The chemical problem at this site is that a greasy, leucine-rich helical surface sits right beside a run of acidic side chains, so a binder has to cover the hydrocarbon without leaving those charges short of water or polar partners. The target is an Hpt domain-containing protein from a Myxococcales bacterium, and the binder is a nanobody. Every structure and binding outcome here is a computational prediction, not a measurement.

Target: MGDLAPVPTNAIAPAVVLDELLEQVMGDREQLALLVELFLEDLPRRVSELERAIRSGDPEQVRRAAHPMKGACAQLGAEPARQAMCAIEQAGKQRDVAQAEELADTGYAELKRLADTLREALTAGDQP

Starting nanobody: QVKLEESGGGSVQTGGSLRLTCAASGRTDDIKMYGWFRQAPGKEREFVSGIIVSSGRTGYADSVKGRFTISRDNAKNTVDLQMNSLKPEDTAIYYCAAISRDNANPLSLGNLYWGQGTQVTVSS

Here is the predicted structure of the unmutated complex.
Amino acid sequence: MGDLAPVPTNAIAPAVVLDELLEQVMGDREQLALLVELFLEDLPRRVSELERAIRSGDPEQVRRAAHPMKGACAQLGAEPARQAMCAIEQAGKQRDVAQAEELADTGYAELKRLADTLREALTAGDQP
Amino acid sequence: QVKLEESGGGSVQTGGSLRLTCAASGRTDDIKMYGWFRQAPGKEREFVSGIIVSSGRTGYADSVKGRFTISRDNAKNTVDLQMNSLKPEDTAIYYCAAISRDNANPLSLGNLYWGQGTQVTVSS
Repeated sequence: MGDLAPVPTNAIAPAVVLDELLEQVMGDREQLALLVELFLEDLPRRVSELERAIRSGDPEQVRRAAHPMKGACAQLGAEPARQAMCAIEQAGKQRDVAQAEELADTGYAELKRLADTLREALTAGDQP
Repeated sequence: QVKLEESGGGSVQTGGSLRLTCAASGRTDDIKMYGWFRQAPGKEREFVSGIIVSSGRTGYADSVKGRFTISRDNAKNTVDLQMNSLKPEDTAIYYCAAISRDNANPLSLGNLYWGQGTQVTVSS
């Protein structure tokens, strides 16, 4: 009874599937690079807003900070990060800021993993 | 609230040049990126060129690279598209687009601010 198999995590799922994202822009790699750069440029501000919202203890602020992040991740097809933001948003909707705080480390880690993947894609695309 | 207005469209012969201008008004300080898109008859709207306000990074569709140049004038809140060596395949309605800080989901074309479009016709 004490022998539990490890539960699979999002570690298997890619942070984003770049080929699918490229299809959304009709194969236009330069359009994709511009949109990825905008996302990366805005991400530190959005993370800071979410951190402040959780620290405030105000569930409406948590919902308002998580919602746009969920939308941006959905647009990218960044499913692990989208799911993490969705969970934090749901905690805010349910007025459970303690739950949002418990979910936050996972959310920040998935956003970092997404950002790292996108930065690597931009660097690879810049090579002749 | 951002309003975009294109100008400079018209008809030219193959090999000719045109310069399109997009004038932005309203909450222009919030604009993070400008773009040009085009839509030919019977085709989907496609990316032509874009420029990020903060970094000045530009991007071009493969079909226009080397022929078209995007540039921005901060003081006038305008974005230009210089189109050289025009081909009949460039015939389309050209749209200015903007991504603002307030856009929640900038990757969807329905979430961008759009101008009314300006016709470019290139004859053989």

Numbering runs sequentially along each chain, with no antibody scheme. At the start, the nanobody's M33, I52 and I99 cover the target patch formed by L34, L35 and L38, while its L107 touches target L35 and L76. Its K32, S54, S55, R57 and K65 meet the target's acids. All mutations are in the nanobody, and each mutant is compared with the parent, meaning the best design so far.

Take G50R/S108D: the mutant is predicted to fall far short of the parent. G50 in CDR2 only grazes target L34, and S108 in CDR3 only grazes target Q75. No reliable bound pose emerges. A long, charged arginine may not fit where glycine sat, but the aspartate could also be responsible.

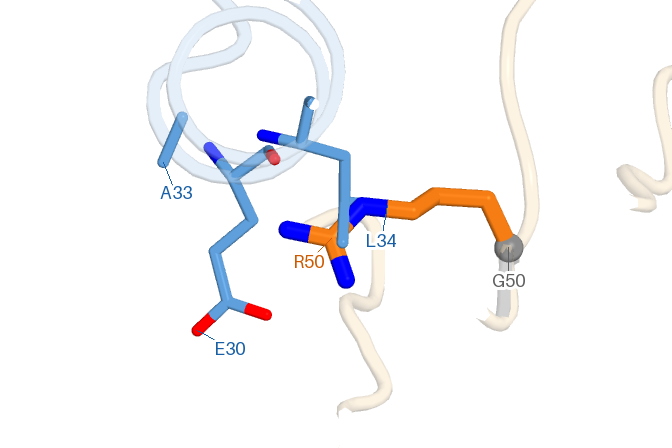
G50R laid onto the parent's pose near target E30, A33 and L34, with the old side chain in gray, the new one in orange and target residues in blue. In every panel, a dashed line is a polar contact in that particular model; the text goes by what most predictions agree on, which may be fewer bonds.

The sequence containing M33A/A104Y is predicted to bind about as tightly as the parent. Trimming M33 in CDR1 removes its packing on target L34, L35 and L38. In CDR3, position 104 goes from brushing target P68 to laying a tyrosine on L38. Loss and gain may cancel, or neither may matter much. The parent stays.

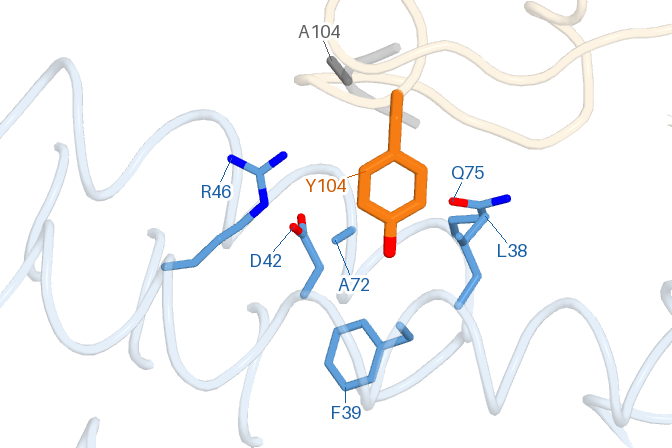
A104Y with target L38, F39, D42 and R46.

R57N/P106V favors binding in the model. R57 in CDR2 packed on target L34 and E37 and formed salt bridges with E37 and D126, whereas asparagine keeps just a hydrogen bond to E37. In CDR3, proline barely reached target Q75, but valine packs on L38. Extra nonpolar cover could outweigh exposed salt bridges, though the two effects can't be separated. This becomes the parent.

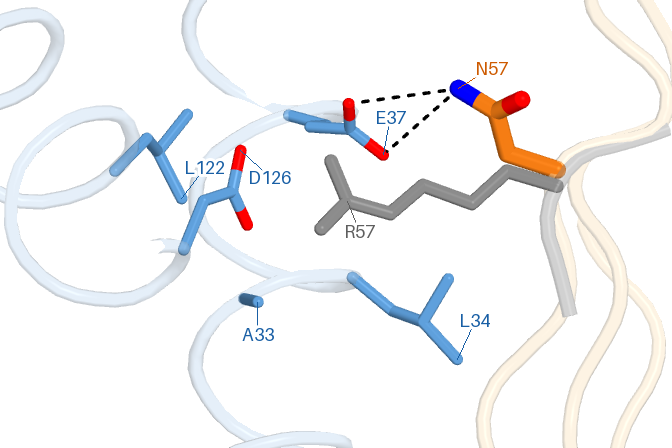
R57N with target L34, E37 and D126.

If N57L/A104N is tested, it should come out behind the parent. Leucine packs on target L34 and E37 but cannot hydrogen-bond to the carboxylate as asparagine did. N104 settles against target P68, which alanine hardly touched, and the binder's S108 loses a backbone hydrogen bond to target Q75. The new packing may not repay the lost polar contacts, and neither mutation is kept.

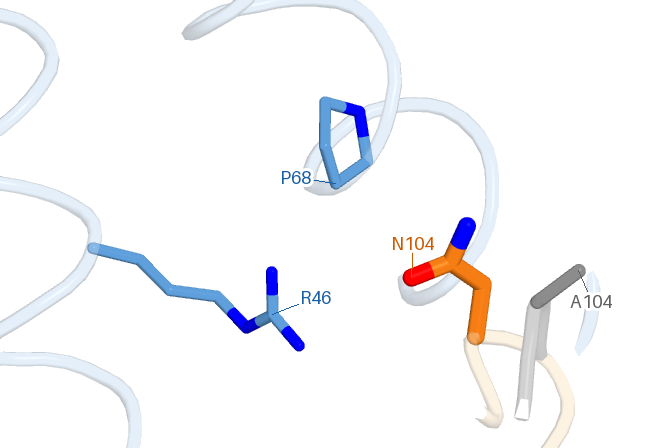
A104N near target R46 and P68, with the parent laid onto the mutant's pose.

Engineered into the parent, L107I/S108P leaves predicted binding about unchanged. L107 in CDR3 packs on target L35, F39, Q75 and L76. Isoleucine keeps only the L35 packing and a backbone hydrogen bond to Q75, while proline gives up the bond that S108 made to Q75. The contacts don't explain why this thinner interface does as well. The parent is retained.

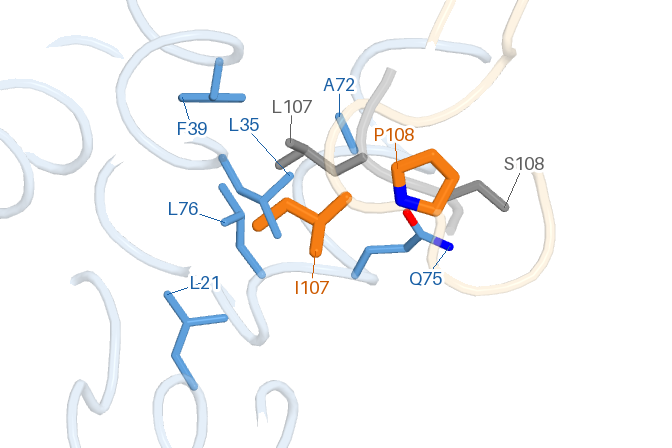
L107I/S108P with target L35, F39, Q75 and L76.

With I52F/I99M, predicted affinity falls steeply. I52 in CDR2 rests on target L34 and E37, and I99 in CDR3 on target L38. Both replacements are hydrophobic, yet the mutant has no convincing pose. Shape may matter here, with a rigid ring or a longer chain fitting less well than compact isoleucine.

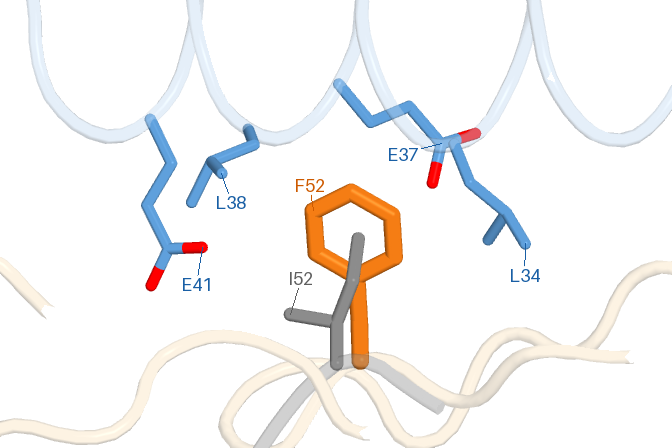
I52F with target L34, E37, L38 and E41.

Next is A104M/L107F, which is predicted to outperform the parent. Alanine scarcely touched target R46 and P68, but flexible methionine reaches F39, M69, A72 and R46. Phenylalanine keeps leucine's contacts with target L35 and L76, drops those with F39 and Q75, and extends to L21, V25 and L32. The binder's D102 also gains a backbone hydrogen bond to target R46, although its I99 leaves L38. Filling neighboring hydrophobic recesses plausibly explains the gain, and both mutations are carried forward.

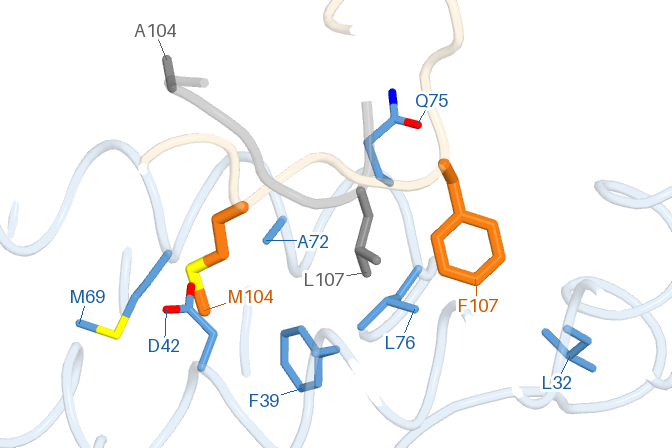
A104M/L107F with target L32, F39, M69, A72 and L76.

The sequence containing G50S/S108P is expected to bind far more loosely. Serine grazes target L34 just as glycine did, and proline now packs on target Q75. Elsewhere, some contacts form while others go, including binder I52 against target L38 and binder K65 against target E30. The contacts give no clear cause. Since S108P was tolerated in an earlier background, suspicion leans toward G50S.

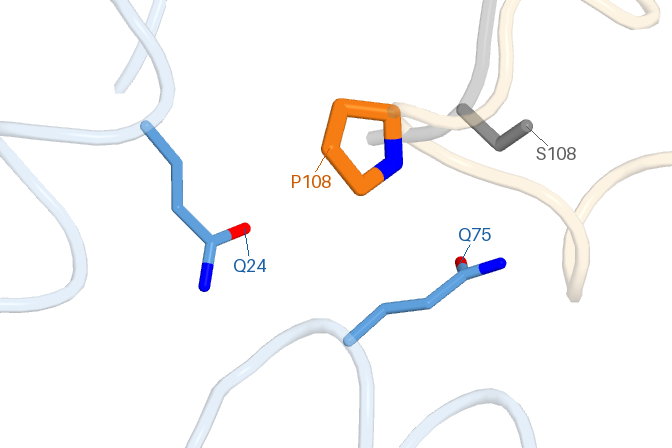
S108P with target Q24 and Q75.

K32R/G50R strongly disfavors binding in the model. In the parent, K32 of CDR1 packs on target L38 and forms a salt bridge with D42, but the mutant cannot be placed with confidence. Arginine preserves the charge at 32, whereas G50R has already appeared in a mutant that lost its pose, making it the likelier cause.

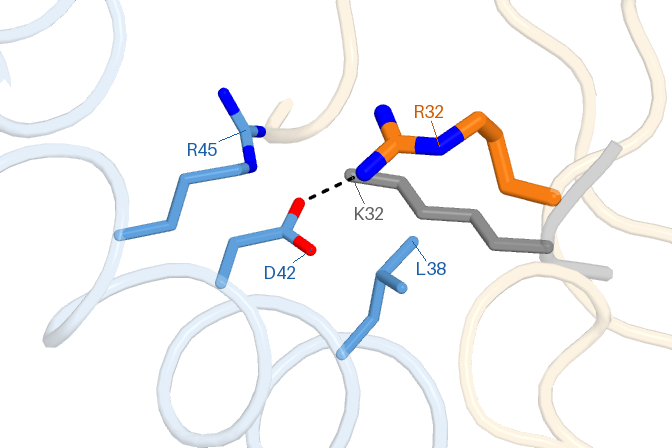
K32R with target L38, D42 and R45.

Put N57D/F107R to the test and it should land far behind the parent. No dependable pose is found, and either mutation could be the reason. Aspartate replaces a hydrogen-bond donor to target E37 with a like charge. Arginine brings a charge to the position where phenylalanine nestled among target L21, V25, L32, L35 and L76.

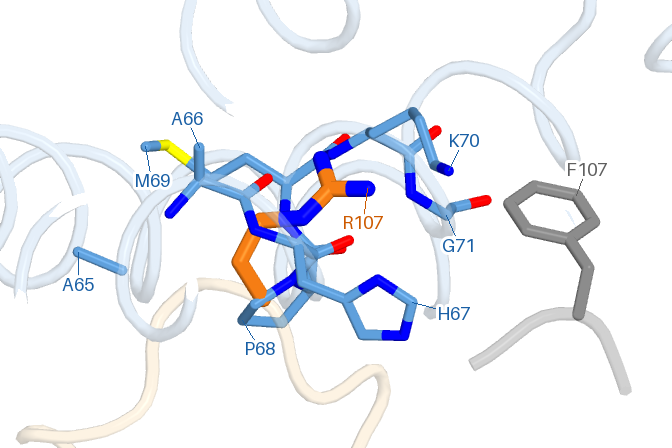
F107R laid onto the parent's pose, with target H67, P68, M69 and K70.

Built into the parent, G50W/M104R greatly loosens predicted binding. Again the model offers no trustworthy pose. Tryptophan puts the largest side chain where there was none, close to target L34. Arginine replaces a methionine lying on target F39, M69 and A72, and could also be repelled by the adjacent R46.

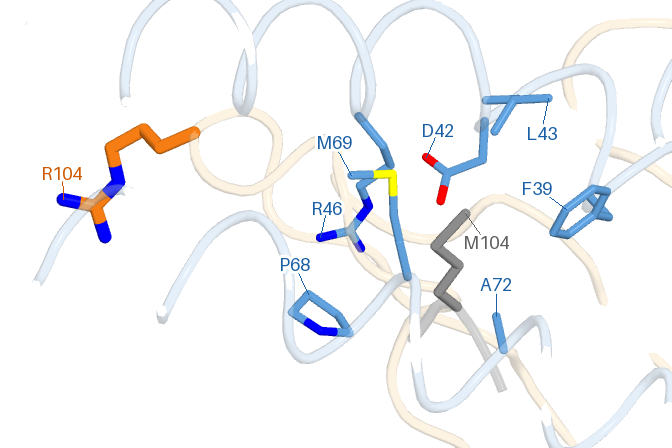
M104R laid onto the parent's pose, with target F39, R46, M69 and A72.

With I52R/F107L, computed affinity drops sharply. The mutant has no well-defined bound position. Going back to leucine probably sacrifices phenylalanine's reach to target L21, V25 and L32, but earlier parents managed with it. That points more toward arginine, which replaces isoleucine's packing on target L34, E37 and L38 and may fit badly despite the nearby acid.

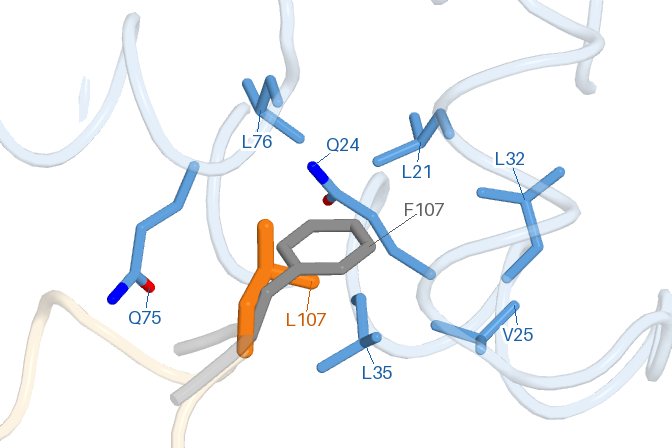
F107L with target L21, V25, L32, L35 and L76.

Now take K32R/L112N, which the model places ahead of the parent. Like lysine, arginine packs on target L38, but it also hydrogen-bonds to that residue's backbone, lies against D42 and moves the salt bridge from D42 to E41. The binder's I99 and V106 pack on L38 again, though its R101 comes close to the like-charged target R45. Position 112 in CDR3 makes no steady contact before or after, so arginine's broad hydrogen-bonding head is the more direct explanation, without being isolated. This is the new parent.

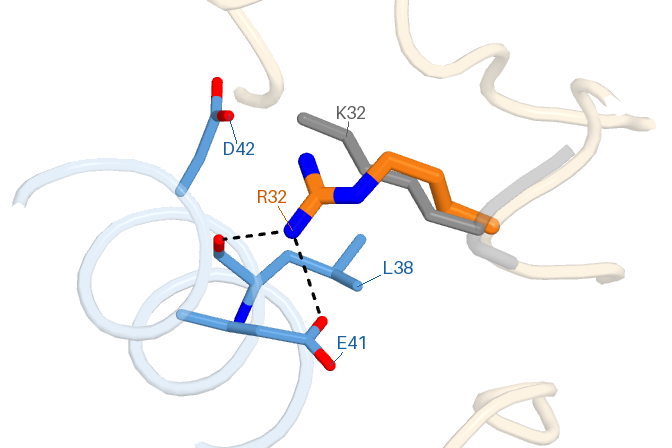
K32R with target L38, E41 and D42.

The sequence containing G50S/F107Y is predicted to bind much less tightly. Serine adds a hydrogen bond to target Q31. Tyrosine, however, leaves phenylalanine's pocket around target L21, V25, L32, L35 and L76 and lies on L38, F39, A72 and Q75. The binder's M104 also loses target M69. The hydroxyl may be unwelcome in that oily pocket, though G50S has accompanied a large drop before.

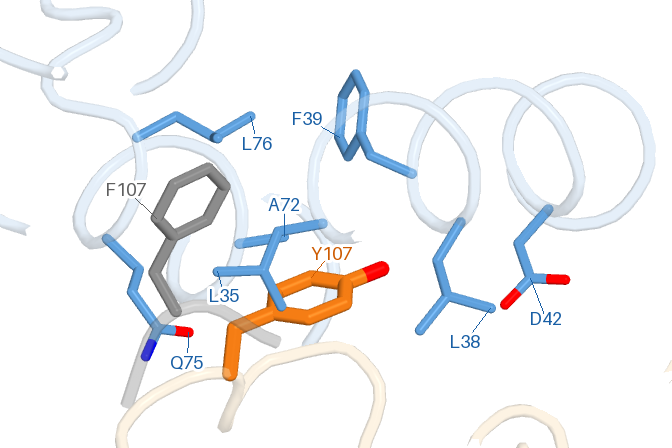
F107Y with target L35, L38, F39, A72 and Q75.

R32D/D102I weighs heavily against binding in the prediction. Aspartate still touches target L38, but loses arginine's backbone hydrogen bond there and its salt bridge to E41. Position 102 in CDR3 barely reaches target R46 with either side chain. A negative charge facing target E41 and D42 is the natural suspect, although replacing D102 might also disturb the loop.

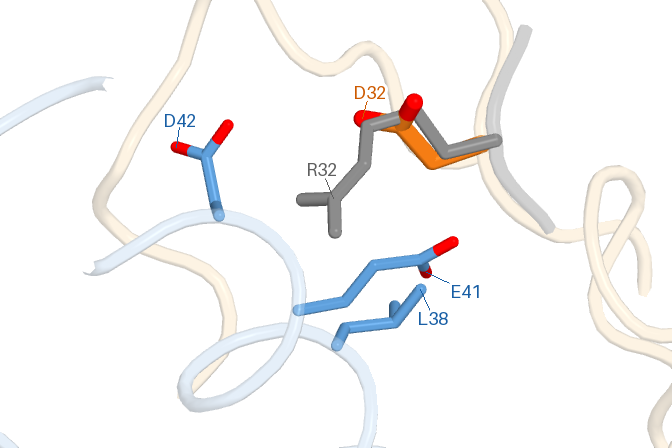
R32D with target L38, E41 and D42.

If G59K/M104W is tested, it should trail the parent by a wide margin. In CDR2, lysine turns a glancing contact into packing on target E30 and L34, with salt bridges to E30 and D126. But tryptophan lies on target P68, abandoning methionine's contacts with F39, R46, M69 and A72. The binder's Y60 also loses its backbone hydrogen bond to E30, and its F107 loses target V25. The added salt bridges apparently cannot make up for these losses.

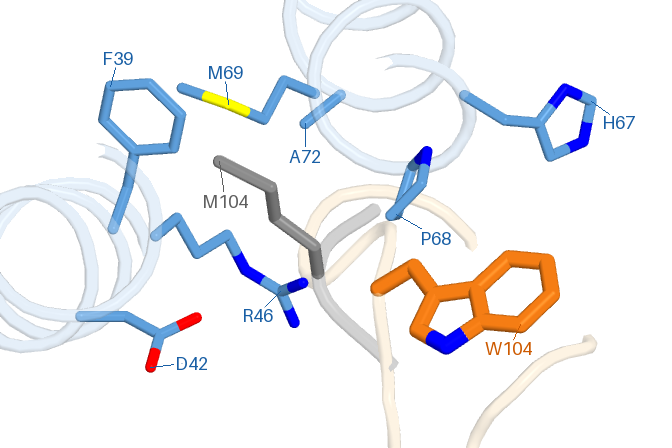
M104W with target F39, R46, P68, M69 and A72.

Introduced into the parent, S55P/F107V weakens predicted binding greatly. Proline in CDR2 packs on target E41 but cannot make serine's hydrogen bond to E37, and the binder's R32 and S54 both lose their polar contacts with E41. Valine, presumably too short for phenylalanine's pocket, makes no steady target contact. Both polar and hydrophobic anchors suffer, so the blame can't be assigned.

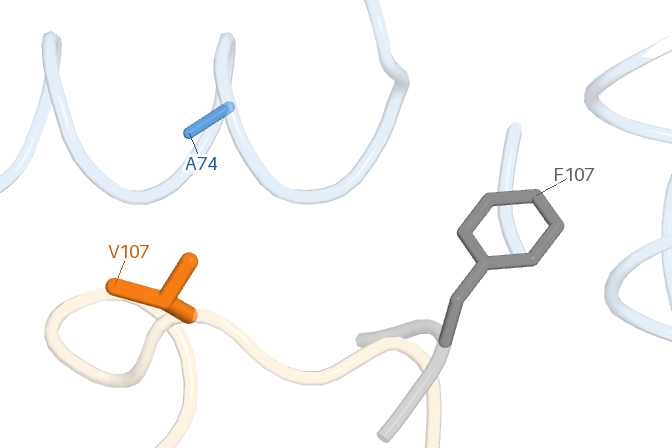
F107V near target A74, with the parent laid onto the mutant's pose.

The best design overall is the K32R/L112N mutant, which carries K32R/R57N/A104M/P106V/L107F/L112N relative to the start. It is predicted to bind far better than the starting nanobody, with a confidently modelled interface.

Final nanobody: QVKLEESGGGSVQTGGSLRLTCAASGRTDDIRMYGWFRQAPGKEREFVSGIIVSSGNTGYADSVKGRFTISRDNAKNTVDLQMNSLKPEDTAIYYCAAISRDNMNVFSLGNNYWGQGTQVTVSS

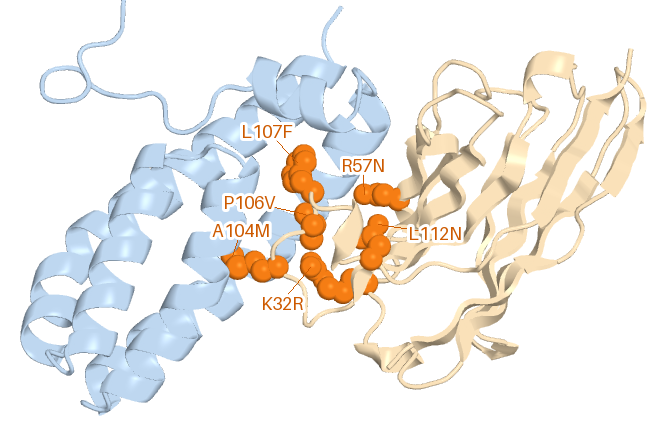
The whole final complex, with the target in pale blue, the nanobody in pale orange and the side chains that differ from the start as orange spheres.

So what does this target want? With the caveat that mutations were always made in pairs, the predictions favor hydrophobic side chains of the right shape in CDR3. That means phenylalanine at 107 for the pocket lined by target L21, V25, L32, L35 and L76, and methionine at 104 against target F39, M69 and A72. The binder's I52, I99 and V106, along with the seemingly less essential M33, cover the leucine patch around target L38.

Along the acidic edge, the predictions favor hydrogen-bond donors and well-placed positive charge: the binder's R32 and S54 for target E41, its S55 and N57 for E37, and its K65 for E30. Extra salt bridges are no guarantee of better predicted binding.

They also favor keeping glycine at 50, since every mutant that replaces it does far worse. The things to avoid appear to be acids at 32 or 57, bulkier residues at 52, arginine or tryptophan at 104, and anything small, charged or hydroxyl-bearing at 107.